# Side-chain changes in a minibinder against a ParD family antitoxin

Target, a type II toxin-antitoxin system ParD family antitoxin from Chloroflexota: MNAALDKTIPILIEPLVQMGIYGSQEEALKNLVLRHVQEQIDEAEQEIARFQKKYGTSFEEWSDSLLGKATIKEEDDWMEWESARDMLESWRRIKADIEQIDVSTNPAGPP

Starting binder, 64 residues: NKKSKKLKELFIEAFIKKVVFPILKPIFDIYRKFFPFSGEDFIETYRILKPILVKKLLKIALKQ

Predicted complex (target, then binder):
Amino acid sequence: MNAALDKTIPILIEPLVQMGIYGSQEEALKNLVLRHVQEQIDEAEQEIARFQKKYGTSFEEWSDSLLGKATIKEEDDWMEWESARDMLESWRRIKADIEQIDVSTNPAGPP
Amino acid sequence: NKKSKKLKELFIEAFIKKVVFPILKPIFDIYRKFFPFSGEDFIETYRILKPILVKKLLKIALKQ
């Protein structure tokens, strides 16, 4: 465990709590991580949308149409489209897991 | 602390996936230039190799 890191994280987060943006350091940390995760999701979704518009078909149908006959340019685009779909899946799993973390410190709040 | 370990693995896996593409693309560029994929489909080959590389790198990153 890095003791210097343990002190640095509260120092970086505490101003956000004092400004009233978040109700606690735990809530601030969760939301900052979720913000980063959401940015990754948005980036992947934009890339997927770009390829769907460019080729006018689903990834699955397009992949099937390329089997055994893709040009190098189509292979490059296929790798980029596949990568964006894979990243989207990974970040969505991370988002779901983080959303399940209870950071409430209000004893009168909902269970 | 199983939830924390699972989340760590998911972040590391996402990071590995993000860097594996820049590694694989130059490799396939070299192969496509000098060794055409006669008898094998590029997409099917990529679908087999990427998960293997991600899993191998994940084991290395987790020191397993």

The site is mostly helical. Binder helix 1 runs from a hydrophobic patch at target W91, I94 and I98 to the acidic target residues E75 and D76. Helix 2 covers target W78 and M79, beside the target loop that begins at L67. All structures and outcomes here are computed, with no experiment behind them. Each variant changes the incumbent, the best binder so far.

## F21->Q/R47->I

Binder F21 lies against target M79, E80 and S83, and binder R47 against target W78. In this variant, the predicted interaction with the target is weakened, and the starting design stays. No reliable pose emerges. Losing the aromatic ring may matter, but neither change is isolated.

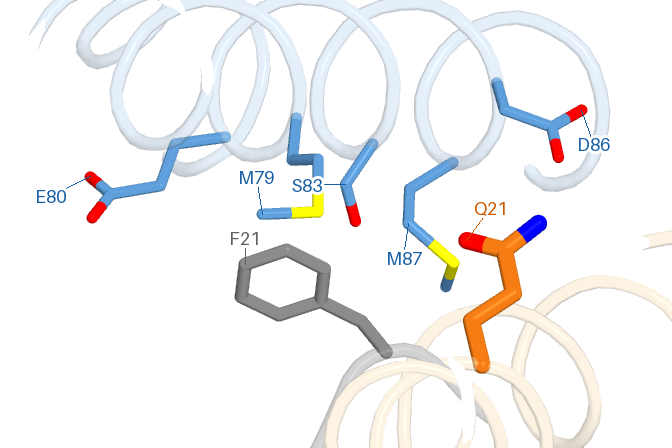
F21->Q overlaid on the earlier pose near target M79, E80 and S83, with the old side chain gray, the new one orange and target residues blue. Each close-up shows one of several predicted models, with close polar atoms joined by dashes; the text counts only contacts that most of the models share.

## D41->K

Binder D41, on helix 2, has no lasting target contact. Predicted binding with D41->K improves, and the change is kept. K41 makes no steady contact either, but binder E40 gains a backbone-to-backbone hydrogen bond with target L67. A positive charge may suit this acidic target even at a distance.

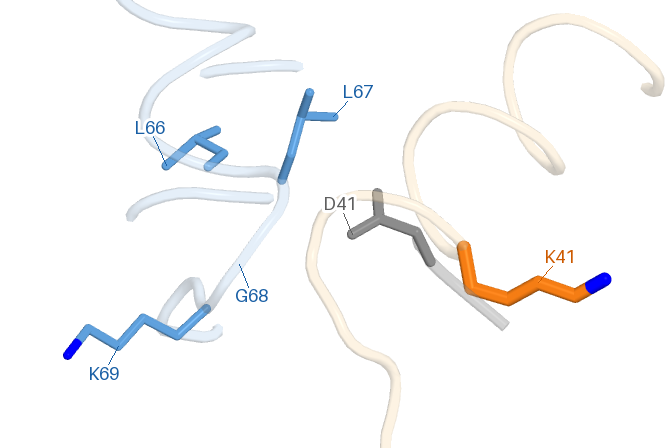
D41->K beside target L66, L67, G68 and K69.

## E40->D

Binder E40 rests on target L67 and shares that backbone hydrogen bond with it. The E40->D variant shows reduced predicted binding and is dropped. D40 still touches L67, but the bond is gone, and binder K17 sits near the like-charged target R93. The shorter acid may disturb the fit against the loop.

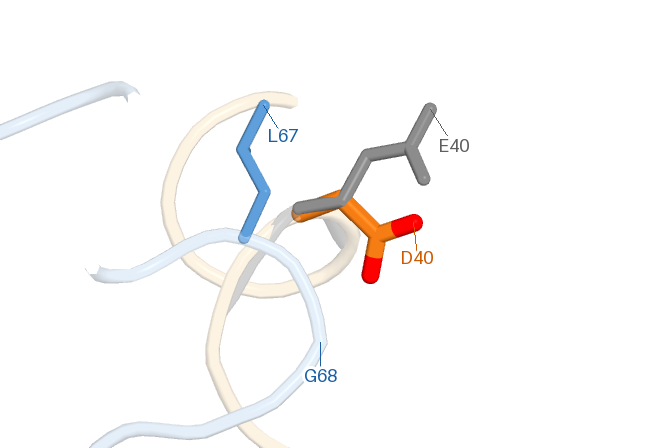
E40->D with target L67 and G68.

## E40->K

The same glutamate, touching target L67, now has its charge reversed. E40->K is expected to strengthen the complex and joins the incumbent. K40 preserves both the packing and the backbone bond, while binder I43 picks up target L66. Lysine plausibly supplies the length aspartate lacks, along with a more suitable charge.

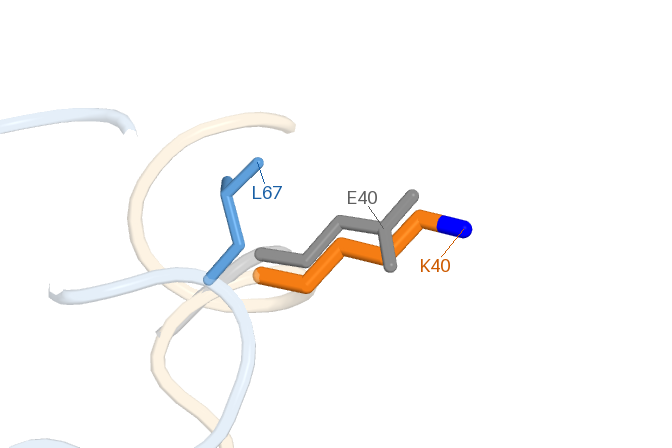
E40->K with target L67.

## A14->E/R32->K

Binder A14 sits against target W91. Binder R32 forms salt bridges with target E75 and D76 and a hydrogen bond to the target I72 backbone. The pair is a large loss for predicted binding and is discarded. No dependable pose is found. Burying an acid beside tryptophan and disrupting the arginine network could both contribute.

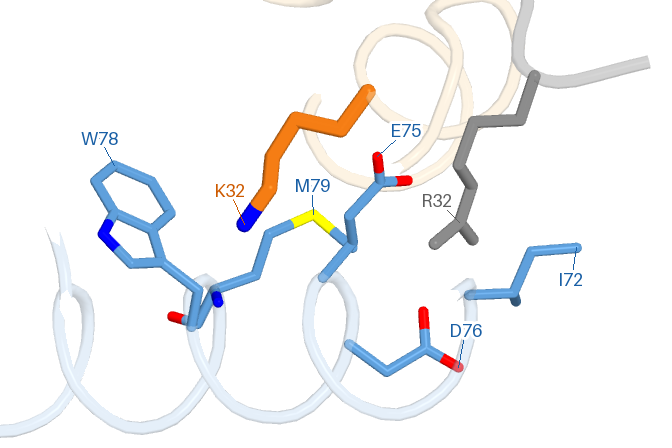
R32->K overlaid on the earlier pose near target I72, E75 and D76.

## F11->L

Binder F11 contacts target V37, W91, I94 and I98. In the F11->L variant, the modelled interaction is roughly preserved, and the incumbent stands. L11 retains only target I94, suggesting that the ring's wider reach is dispensable.

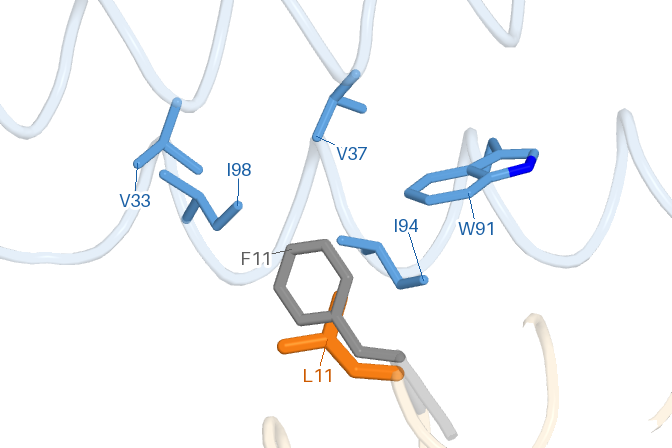
F11->L among target V37, W91, I94 and I98.

## R32->K

Binder R32, which engages target I72, E75 and D76, now changes alone. Computed binding with R32->K worsens, so arginine stays. K32 keeps only target E75, and new salt bridges elsewhere do not compensate. Arginine's branched head probably serves several partners better than a single amine can. The drop is smaller than with A14->E/R32->K, implying that E14 adds harm in that pair.

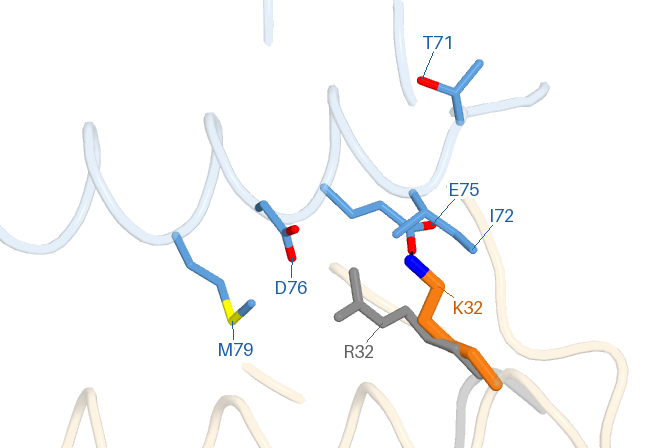
R32->K with target I72, E75 and D76.

## L10->K/F37->Y

Binder L10 leans on target I94, and binder F37 on target K69. This variant shows sharply reduced predicted binding and is set aside. It cannot be placed on the target with confidence. A charge at the hydrophobic patch is a plausible cause, though the added hydroxyl cannot be excluded.

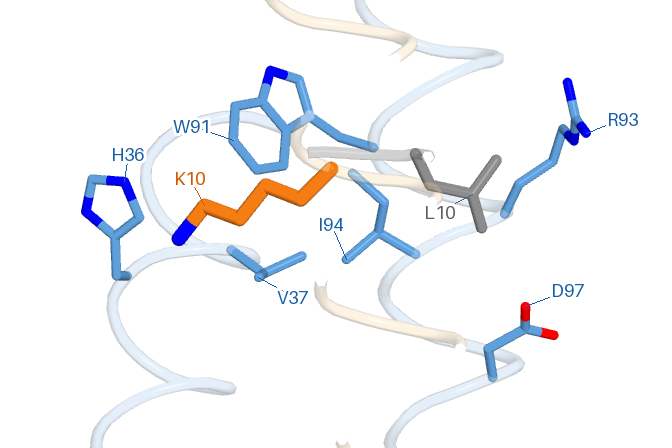
L10->K overlaid on the earlier pose near target W91, R93, I94 and D97.

## Y46->L/K50->W

Binder Y46 covers target W78, M79 and E82, while binder K50 pairs with target E82 and D86. These changes are expected to weaken the complex greatly, and neither is kept. The pose is uncertain. Removing an aromatic surface and neighboring salt bridges together may cost helix 2 its grip.

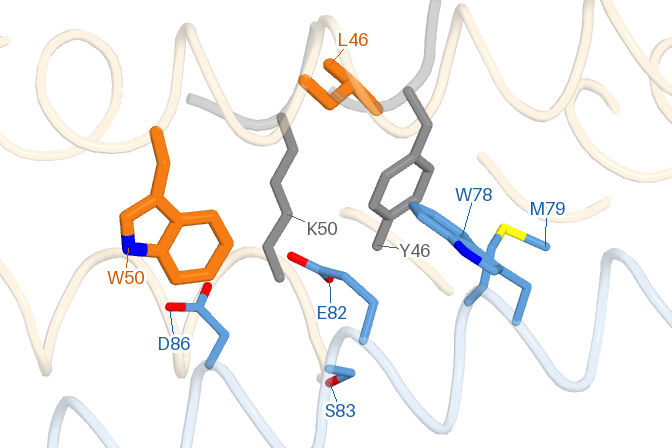
Y46->L/K50->W overlaid on the earlier pose near target W78, M79, E82 and D86.

## R32->Y/G39->W/K40->W

Binder R32 holds target I72, E75 and D76, binder G39 grazes the target loop, and binder K40 bonds to the target L67 backbone. The combination is a heavy loss for predicted binding, leaving the incumbent in place. No trustworthy pose results. Tyrosine cannot form the salt bridges, and adjacent tryptophans may crowd the loop.

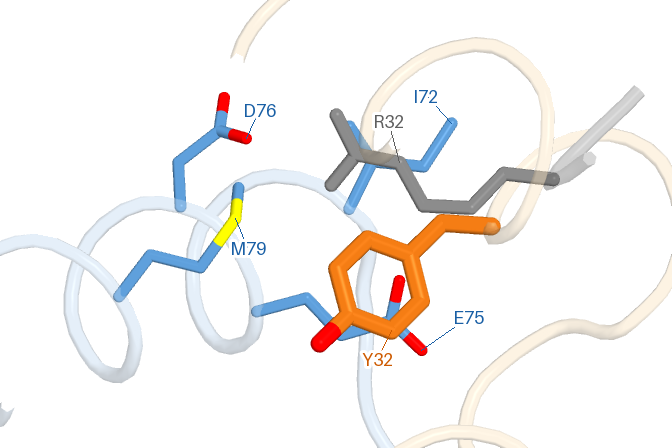
R32->Y overlaid on the earlier pose near target I72, E75 and D76.

## K6->R/G39->R

Binder K6 forms a salt bridge with target D97, while binder G39 only brushes the target loop and target E75. In this variant, the predicted interaction is strengthened, and both changes carry forward.

R6 keeps its bridge. R39 pairs with target E75, touches I72 and hydrogen-bonds to the A70 backbone. Binder E13 and K25 gain bridges to target R93 and D76 respectively, although binder K40 loses target L67. The added polar contacts may explain the gain, but neither arginine can be credited alone.

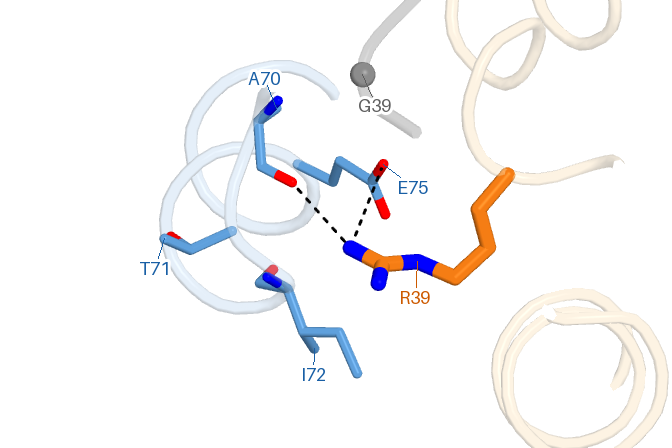
G39->R near target A70, I72 and E75, with the old binder overlaid on the new pose.

## F11->Y/D29->K

Binder F11 touches target W91, I94 and I98, and binder D29 sits close to another acid, target D76. Predicted binding with these changes holds, and the incumbent stays. K29 forms a salt bridge with target D76, while binder K25 switches to target E80. Y11 loses target I98, and binder R39 loses target I72. Better charge pairing may be offset by reduced packing.

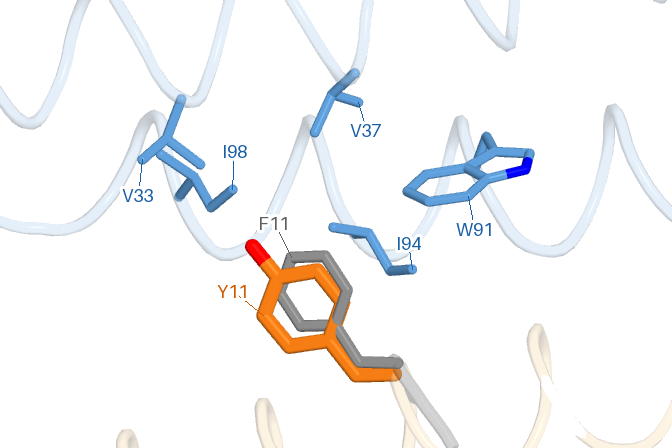
F11->Y among target W91, I94 and I98.

## F28->M

Binder F28, on helix 1, has no persistent target contact. The F28->M variant shows reduced computed binding and is not retained. M28 reaches target M79, but binder K25, R32 and R39 lose packing against target D76, E75 and I72 respectively. The phenyl ring may help position the surrounding interface.

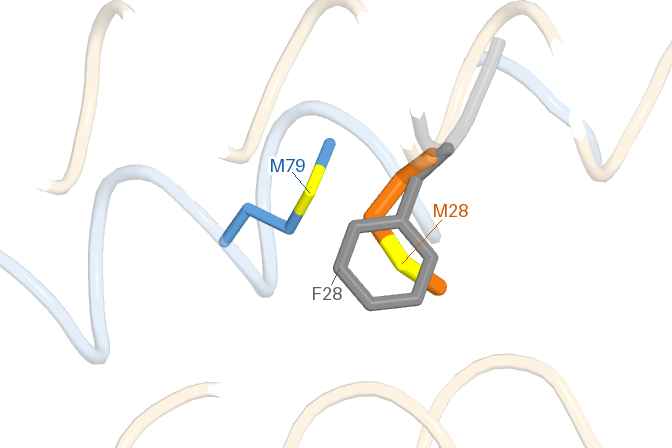
F28->M beside target M79.

## D29->K/E44->P

Binder D29 faces the like charge of target D76, and binder E44 rests on target L67. The pair is expected to strengthen the complex, and this variant becomes the incumbent. K29 again bridges to target D76, with binder K25 moving to target E80, while P44 keeps the loop contact. Relief of repulsion is a likely contributor, but F11->Y/D29->K gives no net gain, so the accompanying change seems to matter too.

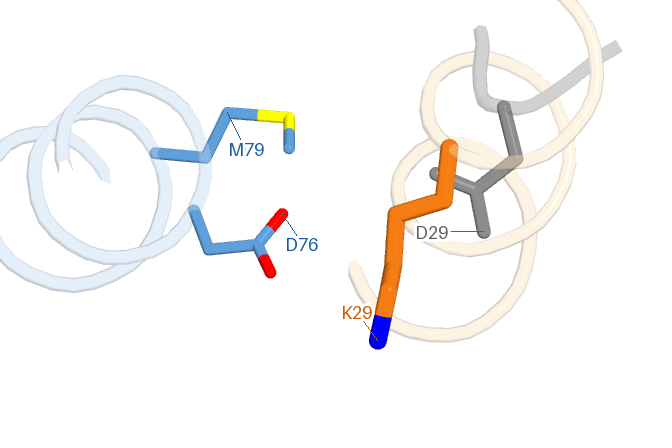
D29->K with target D76 and M79.

## K18->I/R47->L

Binder K18 hydrogen-bonds to target Q40 and touches target M87. Binder R47 pairs with target E60 and lies on target W78. The changes are predicted to be about binding-neutral and are not adopted. I18 and L47 keep the packing without the polar links, suggesting that nonpolar contact does much of the work here.

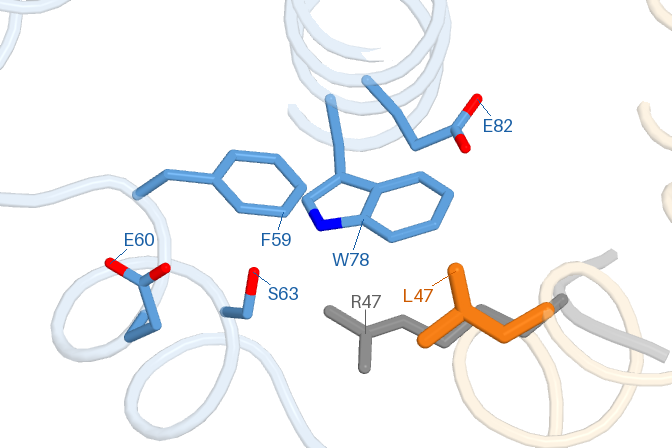
R47->L with target E60, S63 and W78.

## K3->L

Binder K3, near the start of helix 1, makes no stable target contact. In the K3->L variant, the computed interaction is essentially preserved, so K3 remains. L3 reaches target D97 and I101, but these contacts may be too peripheral to matter.

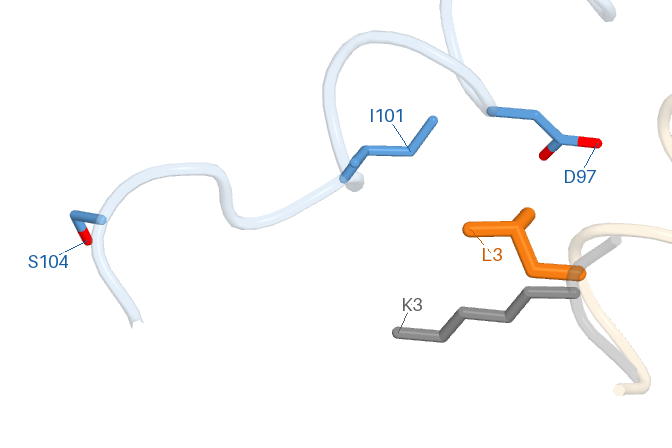
K3->L near target D97, I101 and S104.

## L10->E/R32->K

Binder L10 lies against target R93 and I94, and binder R32 bridges target E75 and D76. Predicted binding worsens severely, and the incumbent is retained. There is no reliable pose to inspect. R32->K alone costs less in an earlier background, so the acid probably adds damage, consistent with position 10 disfavoring either charge.

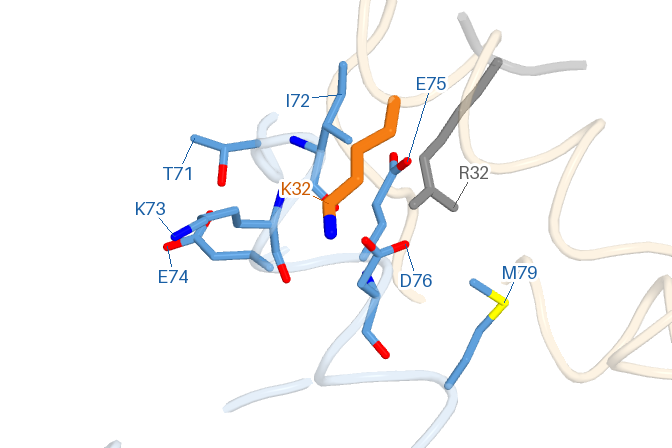
R32->K overlaid on the earlier pose near target I72, E75 and D76.

## R6->K/R39->G

These changes restore the starting residues. Binder R6 pairs with target D97, while binder R39 by now only skims target A70, I72 and E75. The variant shows about unchanged predicted binding, and both arginines stay. K6 keeps the salt bridge, and G39 makes only glancing contact. The arginines' earlier advantage apparently depends on the surrounding sequence.

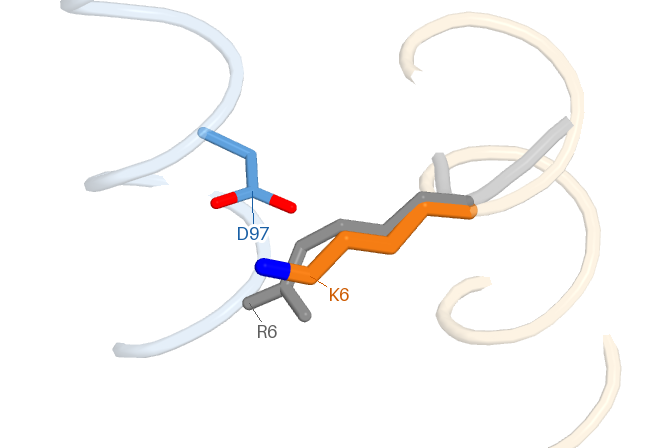
R6->K with target D97.

## F11->Y/F34->L/K63->S

Binder F11 contacts target V37, W91, I94 and I98, whereas binder F34 and K63 have no consistent target partners. Together the changes are expected to strengthen the complex, and all are kept. Y11 touches only target W91 and I94, L34 and S63 gain no steady contacts, and binder F28 now meets target M79. These contacts do not clearly explain the gain, and no single change is isolated.

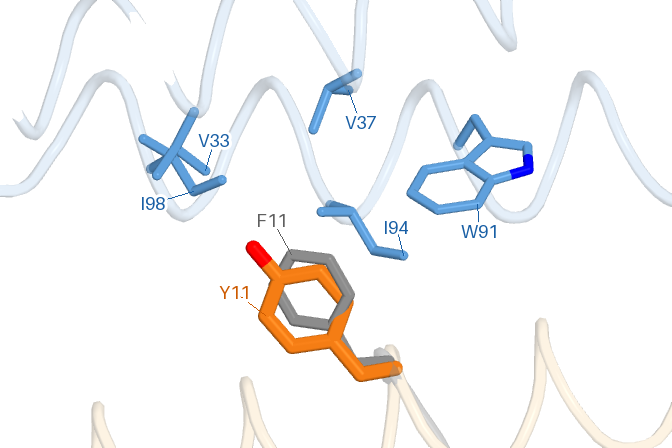
F11->Y among target V37, W91, I94 and I98.

## The final design

The best design overall is the F11->Y/F34->L/K63->S variant: NKKSKRLKELYIEAFIKKVVFPILKPIFKIYRKLFPFSRKKFIPTYRILKPILVKKLLKIALSQ

It carries K6->R/F11->Y/D29->K/F34->L/G39->R/E40->K/D41->K/E44->P/K63->S. Its predicted binding is far better than the starting binder's, and its interface is modelled with confidence.

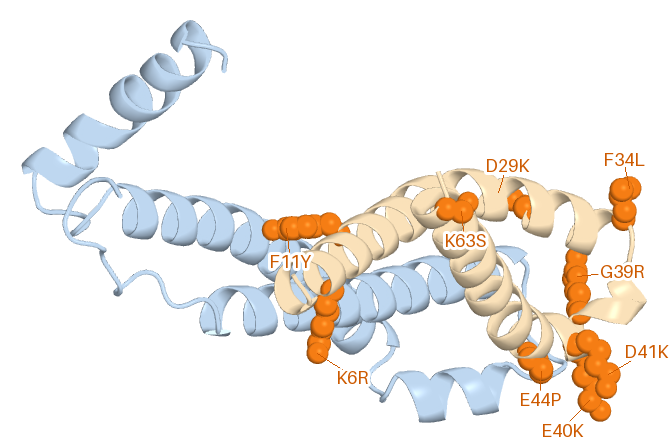
The final complex, with the target pale blue, the binder pale orange and side chains that differ from the start as orange spheres.

## What this target wants

The predictions favor hydrophobic contacts bordered by positive charges. Binder L7, L10, Y11 and A14 cover the patch around target W91, I94 and I98, with position 11 accepting phenylalanine, leucine or tyrosine. Binder F21, F28, F42, I43 and Y46 supply mostly aromatic surface around target W78 and M79.

Among the charges, the clearest preference is arginine at binder position 32, facing target E75 and D76. Binder R6, K17, K25, K29 and K50 pair with target D97, D86, E80, D76 and E82 respectively. Near the target loop, lysine is favored over acids at binder positions 40 and 41.

The predictions argue against lysine at binder position 32, methionine at 28 and aspartate at 40. On the less direct evidence of combined changes, they also disfavor charges at 10, an acid at 14, tryptophans at 39 and 40, and giving up F21 or the Y46 and K50 pair.